# Mutating a minibinder against soluble lytic murein transglycosylase

The target is soluble lytic murein transglycosylase from Negativicutes.

Target sequence: MKRTTATALSCVILGWFYFAHLDDFVARQFVYPFDYRAEVMAAAEKEDVSPALVASVILAESKYRNTAESETGALGLMQLMPETARWIAEQVGHGNYTDRQLKEPATNIELGTWYLAHLLKDFNGDEVMALAAYNAGRGHVEAWLQENKWNGMVDTIPFPETRSYVKAVLQYQERYEALYGPDY

Starting binder: MKEFIKKFIELITDPDGAEELGELIDEHTEYAEENIKNGAPKTEIEDLITFLQLMIFFYLLMVAQ

The predicted pose of the binder on its target:
């Protein structure tokens, strides 16, 4: 009787172990990749932002495809517009910057992470406002706030595309923290 | 890792894939040992081991037939 019960308990424990580990394995390999981990960790540390937030923006913007190009001309892992990237390069003293470098993971992550940190600072650490500005443009966010068309909450972001983007990034950030947090 | 996963899926759907799966397990074991020695992150090591266990499980099922 005790051996039959111990066998049944062992099967339940092994089944729980397999489901928990396999779920994390599938999530890390197929849903929440952490490609370019060294680049992300270095940039996030330099700019004092969460690596999970940077990884989440990369997932939302390009799904980790460093050759991604939007219809409007945004480039690379963090989907930077060339004009924005040139401005960032001037701010950080990135000598000899060229737009072609935006498809290179290290450069794109460096400039994109700086920009994300810059927006966070501009909005006093408010991730919702910074992410909205990253997607919709700082000018739109400032106008919404000045005109009382937005209360700063995710659900009331005026642009539907930007609202979906911010919701996705915040959800991704929670998952990246859970899946990769032990490594930090 | 993705190439290992792709090959694994091909081999478990092949009735004659067991011997080549055994070879893949050996190759993955060496890959995992190298990553452990090089100080890979804890979650990467966890995933390497989890995948190794999955491959061994299917290998044993296939050779038992």
């Amino acid at each position: 009787m005790k051996r039959t019960t111990a066998t049944a308990l062992s099967c339940v424990i092994l089944g729980w172990f397999y489901f928990a580990h396999l779920d994390d394995f599938v999530a890390r390999q197929f849903v929440y990749p952490f490609d370019y981990r060294a680049e992300v960790m270095a940039a996030a540390e330099k700019e004092d932002v969460s690596p999970a937030l940077v990884a989440s923006v990369i997932l939302a913007e390009s799904k980790y495809r460093n050759t991604a190009e939007s219809e409007t001309g945004a480039l690379g892992l963090m989907q930077l517009m060339p004009e924005t990237a040139r401005w960032i390069a001037e701010q950080v003293g990135h000598g000899n910057y060229t737009d072609r470098q935006l498809k290179e993971p290290a450069t794109n992550i460096e400039l994109g992470t700086w920009y994300l940190a810059h927006l966070l600072k501009d909005f006093n650490g408010d991730e919702v406002m910074a992410l909205a500005a990253y997607n919709a443009g700082r000018g739109h966010v400032e106008a919404w706030l000045q005109e009382n068309k937005w209360n700063g909450m995710v659900d009331t972001i005026p642009f539907p595309e930007t609202r979906s983007y911010v919701k996705a990034v915040l959800q991704y950030q929670e998952r990246y923290e859970a899946l990769y947090g032990p490594d930090y | 890792m993705k190439e290992f996963i792709k090959k694994f899926i091909e081999l478990i759907t092949d009735p004659d894939g067991a011997e080549e799966l055994g070879e893949l397990i050996d190759e993955h074991t060496e890959y995992a040992e190298e990553n452990i020695k090089n100080g890979a992150p804890k979650t990467e090591i966890e995933d390497l081991i989890t995948f190794l266990q999955l491959m061994i499980f299917f290998y044993l099922l296939m050779v038992a037939q």

All structures and outcomes here are computed predictions, not experimental measurements.

## K2R, K42Q, D47E

Problem: True or false: relative to the starting binder, K2R/K42Q/D47E is predicted to favor binding.

Solution: False; it strongly disfavors predicted binding, so the starting binder remains the parent, the best design so far. In the parent's helix 3, D47 salt-bridges target R28, hydrogen-bonds to Q29 and touches F25, while K42 makes a backbone hydrogen bond to target D183. Binder K2, in helix 1, grazes Q29. The longer glutamate may misplace the charge, but the variant has no reliable pose to confirm this.

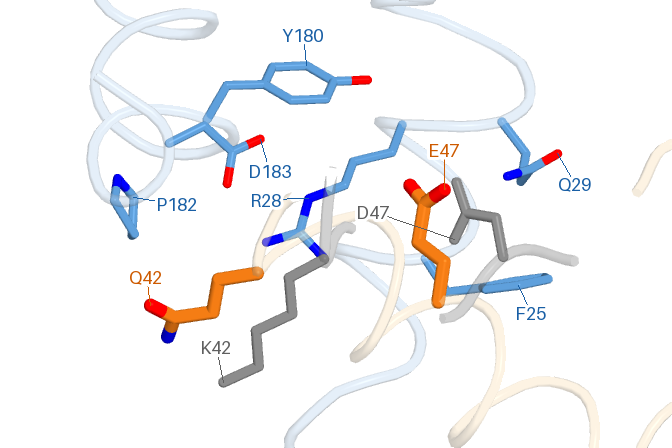
D47E and K42Q, with old side chains gray, new ones orange, and target residues including R28, Q29 and D183 blue. The close-ups each come from a single predicted structure, whose polar contacts are dashed; the description keeps to bonds found in a majority of the models.

## E46H, D47V

Problem: Is the binder predicted to bind better with E46H/D47V?

Solution: No, far worse. Both parent residues, in helix 3, salt-bridge target R28. Neither replacement carries a negative charge, which may explain why the variant cannot be placed confidently.

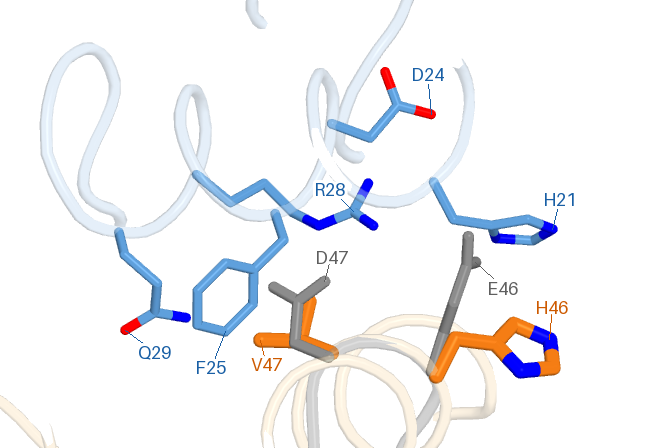
E46H and D47V overlaid on the parent's pose, near target D24, F25 and R28.

## M1F, T43N

Problem: Does the M1F/T43N variant enhance predicted binding?

Solution: No, it greatly reduces it. The parent's terminal M1 rests against target F25, while T43, in helix 3, touches target R28 and hydrogen-bonds to D183. Either larger replacement might fit poorly, but the variant's placement is too uncertain to tell.

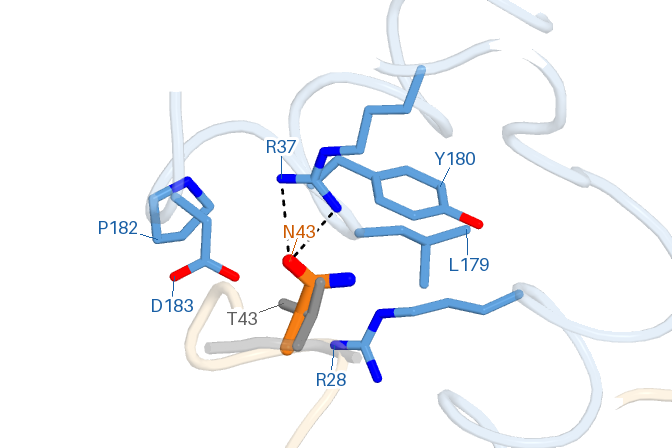
T43N near target R28, R37 and D183.

## K2Y, D47N, T50Y

Problem: True or false: K2Y/D47N/T50Y is expected to favor binding.

Solution: False; predicted binding is far worse, with no dependable pose. Binder K2 only skims target Q29, so the helix 3 mutations seem likelier causes. D47N removes a charge paired with target R28, and T50Y puts a bulky ring where threonine meets target H21 and F25.

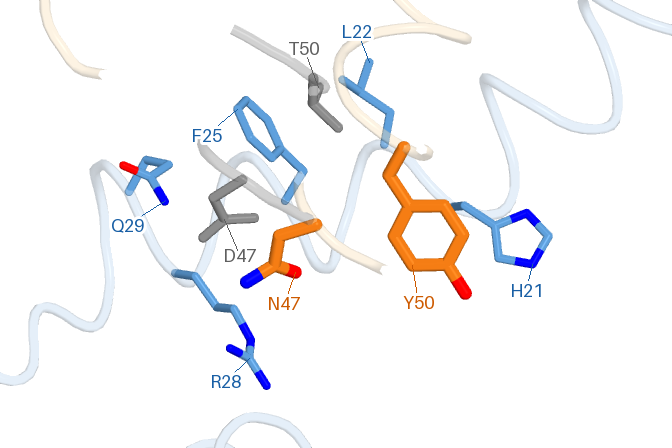
D47N and T50Y near target H21, F25 and R28.

## M1Q, T50N

Problem: Is binding computed to be better with M1Q/T50N?

Solution: No, much worse. Parent M1 and T50 both lean on target F25. Polar amides probably cover that aromatic ring less well, though the new contacts cannot be established.

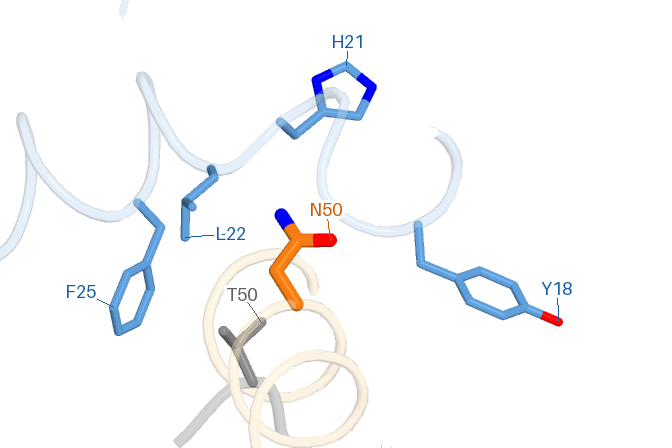
T50N near target H21, L22 and F25.

## E46K, D47A

Problem: Does the E46K/D47A variant enhance modelled binding?

Solution: No, it sharply reduces it. Parent E46 lies near the like-charged target D24, which lysine could complement. However, the mutations remove both acidic partners of target R28 and put a positive charge beside it. That plausibly outweighs any benefit, and no trustworthy pose emerges.

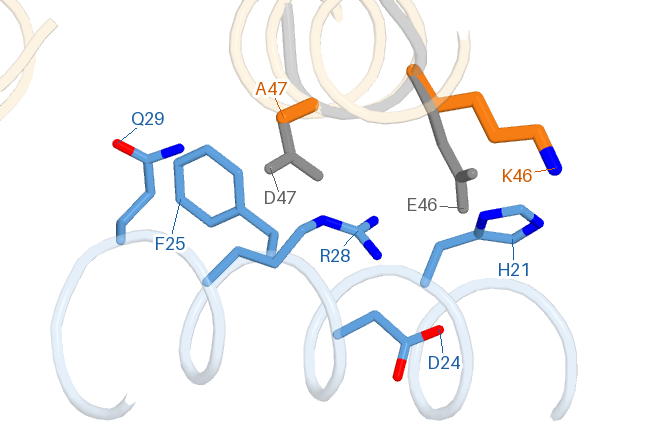
E46K and D47A overlaid on the parent's pose, near target D24 and R28.

## F51L, V63I

Problem: True or false: F51L/V63I is predicted to favor binding.

Solution: True; predicted binding improves, and this variant becomes the parent. In helix 3, L51 keeps phenylalanine's contact with target F25, while position 63 has no stable contact before or after. Binder L54 gains target Y18, although M1 loses target F25 and T50 loses H21. The smaller, still hydrophobic leucine may let the helix settle differently, but neither mutation is tested alone.

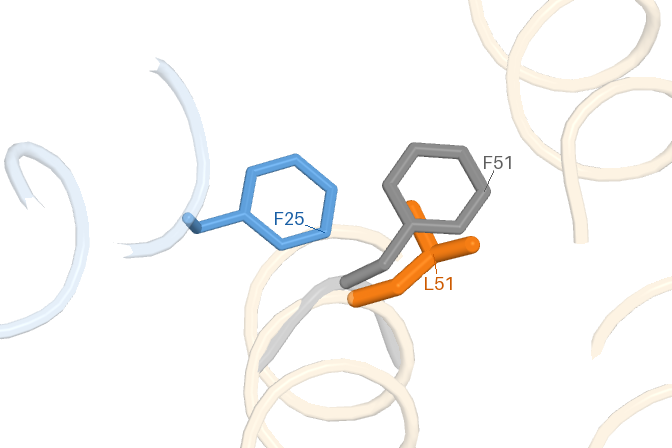
F51L beside target F25.

## N38A, I56T

Problem: Is the binder expected to bind better with N38A/I56T?

Solution: No, about the same, so the parent stays. Binder positions 38 (helix 2) and 56 (helix 3) make no lasting target contact in either form, which fits the outcome. Binder L54 picks up target L22 without evident benefit.

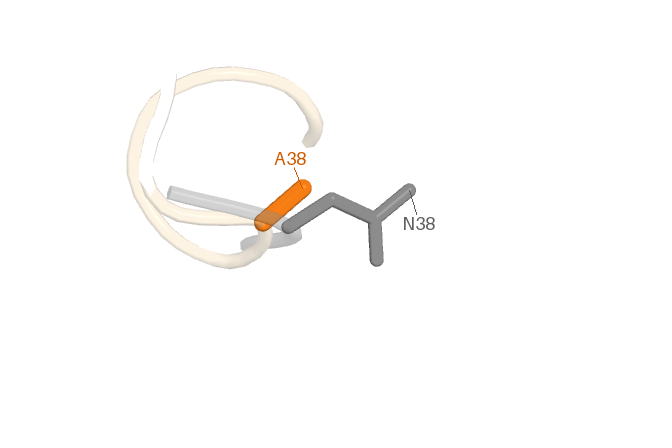
N38A, with no target residue close enough to draw.

## I5Q, D47E, Q53A

Problem: Does the I5Q/D47E/Q53A variant enhance predicted binding?

Solution: No, it reduces it severely and leaves the pose uncertain. Parent I5, in helix 1, contacts target F25 and Q29, and Q53, in helix 3, lies against and hydrogen-bonds to target Y18. Making I5 polar, truncating Q53 or lengthening the acid facing target R28 could each be costly.

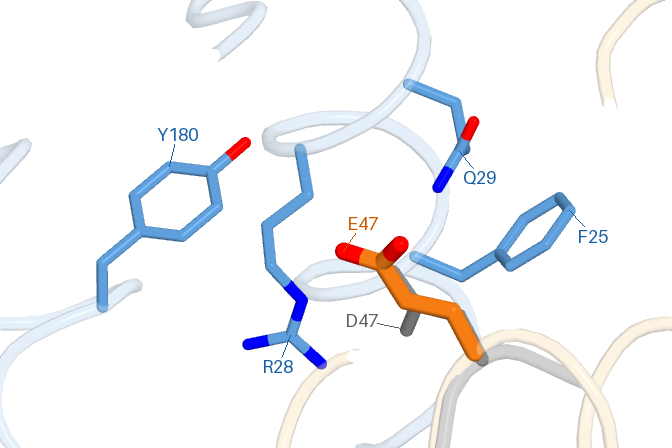
D47E overlaid on the parent's pose, near target F25, R28 and Q29.

## P41R, L51Q, L54F

Problem: True or false: P41R/L51Q/L54F is computed to favor binding.

Solution: False; it heavily disfavors modelled binding. The parent's loop residue P41 nestles against target R37 and D183, while its L51 and L54 meet target F25 and Y18, respectively. Arginine might repel R37, glutamine sacrifices hydrophobic surface, and phenylalanine adds bulk. Without a credible pose, the cause remains open.

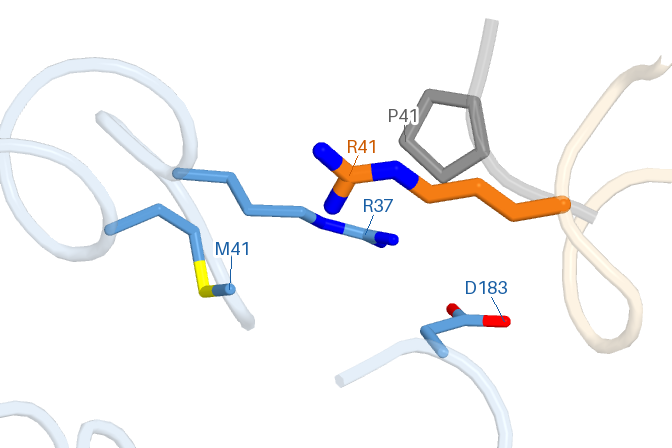
P41R near target R37, M41 and D183.

## P41V, E46Q, L51V

Problem: Is predicted binding better with P41V/E46Q/L51V?

Solution: No, far worse. The binder gives up a rigid proline beside target R37, a charge paired with R28 and some reach toward F25. Any of these could matter, and the variant's contacts are unresolved.

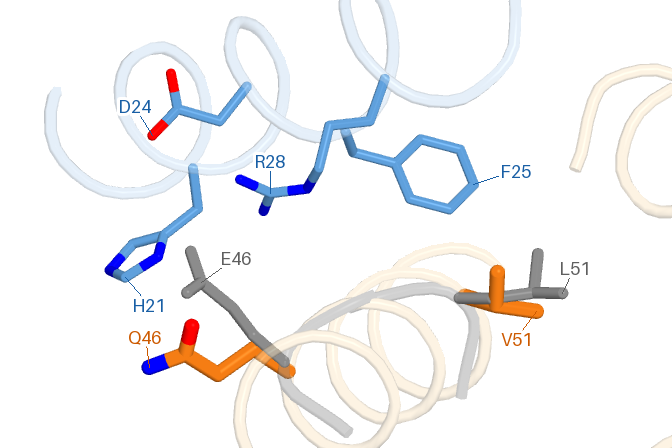
E46Q and L51V overlaid on the parent's pose, near target F25 and R28.

## I9F, N35R, I56T

Problem: Does the I9F/N35R/I56T variant enhance computed binding?

Solution: Yes, it greatly enhances it, and becomes the parent. None of the replaced residues touches the target consistently. Now binder F9 (helix 1) brushes target F30, T56 skims target Y18, and R35 (helix 2) remains without a stable contact. Elsewhere, binder E46 gains target H21, T50 gains L22, and Q53 hydrogen-bonds to the Y18 backbone, while L54 loses Y18.

The benefit may therefore come from better seating of helix 3. No single mutation can be credited, and I56T made little difference when paired with N38A.

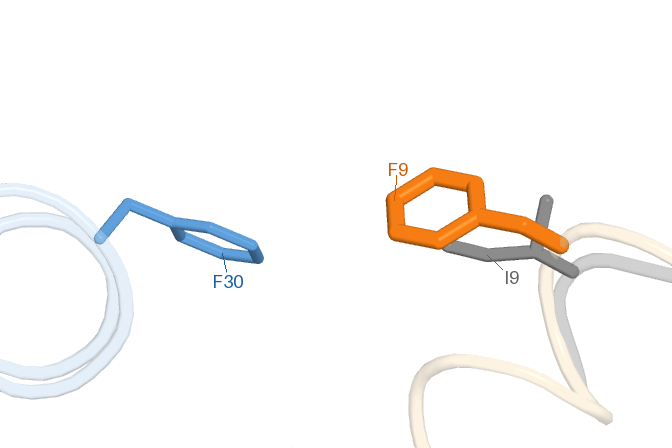
I9F beside target F30.

## T56S, F57M

Problem: True or false: relative to the parent, T56S/F57M is expected to favor binding.

Solution: False; predicted binding falls steeply. In helix 3, parent F57 rests on target F19, whereas M57 merely grazes target Y18, and S56 loses threonine's light touch there. Binder T50 also loses target L22, L54 loses F19, and Q53 loses its bond to the Y18 backbone. The aromatic ring and threonine's methyl group may help anchor this end of the helix.

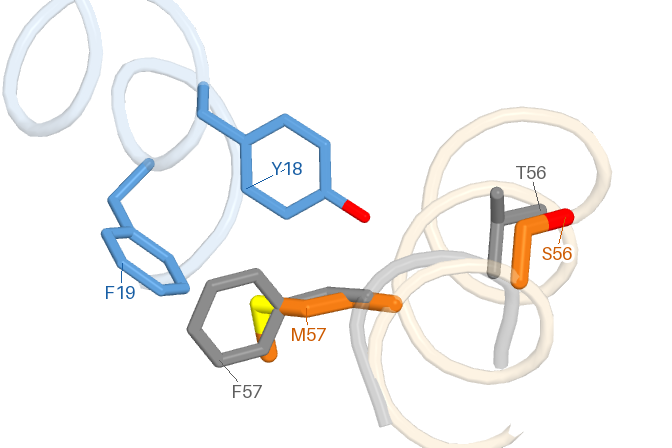
T56S and F57M near target Y18 and F19.

## E46W, L51W

Problem: Is the binder predicted to bind better with E46W/L51W?

Solution: No, much worse. Binder W51 reaches target Q29 and F30 as well as F25, but position 46 trades its salt bridge to target R28 and hydrogen bond to H21 for contact with Y18. The pose shifts, probably to accommodate the large rings, separating binder M1, K2 and I5 from target Q29, D35 and F25, respectively.

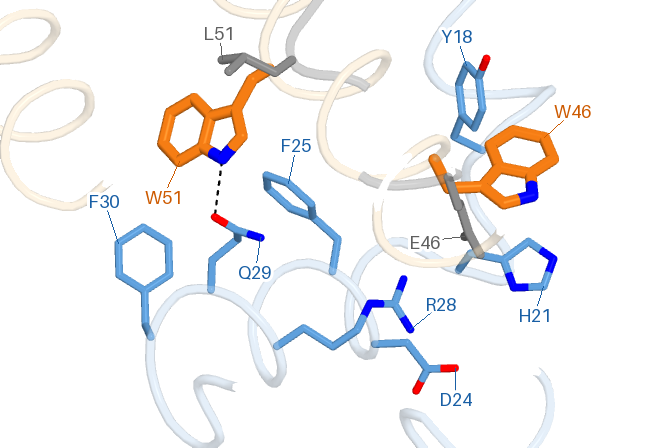
E46W and L51W near target Y18, F25, R28 and F30.

## T43N, T50I, Q53F

Problem: Does the T43N/T50I/Q53F variant enhance modelled binding?

Solution: No, it greatly reduces it. Binder N43 keeps threonine's contacts and adds a hydrogen bond to target R37. I50 keeps target F25 but exchanges L22 for Y18 and H21. F53 touches target G15 and loses glutamine's hydrogen bonds with Y18. Binder P41 and K42 also release target D183, and E46 loses its bond to H21. The lost polar interactions plausibly outweigh the gains.

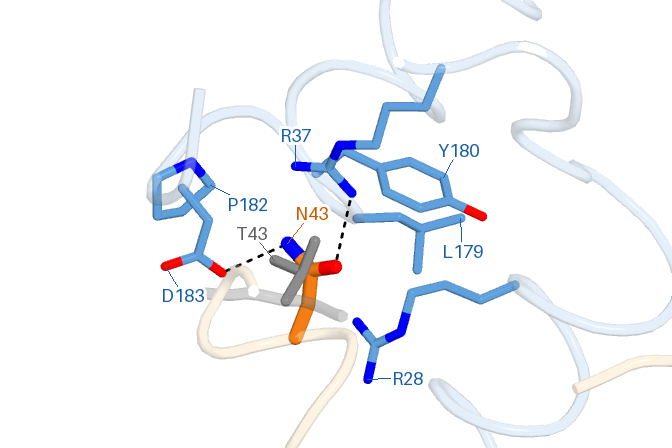
T43N among target R28, R37 and D183.

## F9R, D47G, L51R

Problem: True or false: F9R/D47G/L51R is predicted to favor binding.

Solution: False; it strongly disfavors predicted binding, and no convincing pose results. Arginines replace hydrophobic residues facing target F30 and F25, while glycine removes a salt bridge to target R28 and may loosen helix 3. Each could contribute.

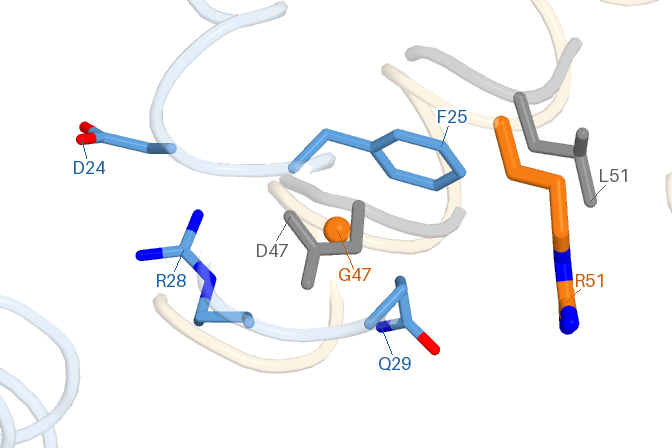
D47G and L51R overlaid on the parent's pose, near target F25, R28 and Q29.

## What this target wants from a binder

The best design carries I9F, N35R, F51L, I56T and V63I. It has a confidently modelled interface and is predicted to bind far better than the starting binder.

Final binder: MKEFIKKFFELITDPDGAEELGELIDEHTEYAEERIKNGAPKTEIEDLITLLQLMTFFYLLMIAQ

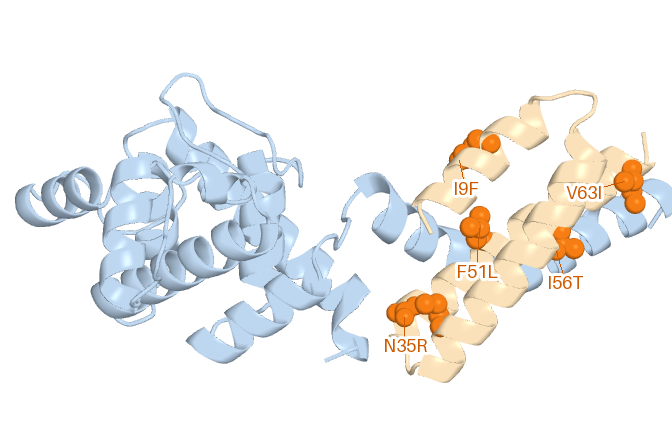
The final complex, with the target pale blue, the binder pale orange and side chains that differ from the start as orange spheres.

The predictions favor an interface carried mainly by binder helix 3. Acidic E46 and D47 pair with target R28, while P41, the K42 backbone and the small, polar T43 hold target D183. Modestly sized binder I5, T50, L51 and L54 supply nonpolar surface around target F25. Farther along, the binder offers hydrogen-bonding Q53 to target Y18 and aromatic F57 to target F19.

The predictions disfavor removing either acid, lengthening D47, crowding target F25 with bulky or strongly polar side chains, and replacing binder Q53 or F57. Because every variant combines mutations, these preferences for individual positions remain inferences.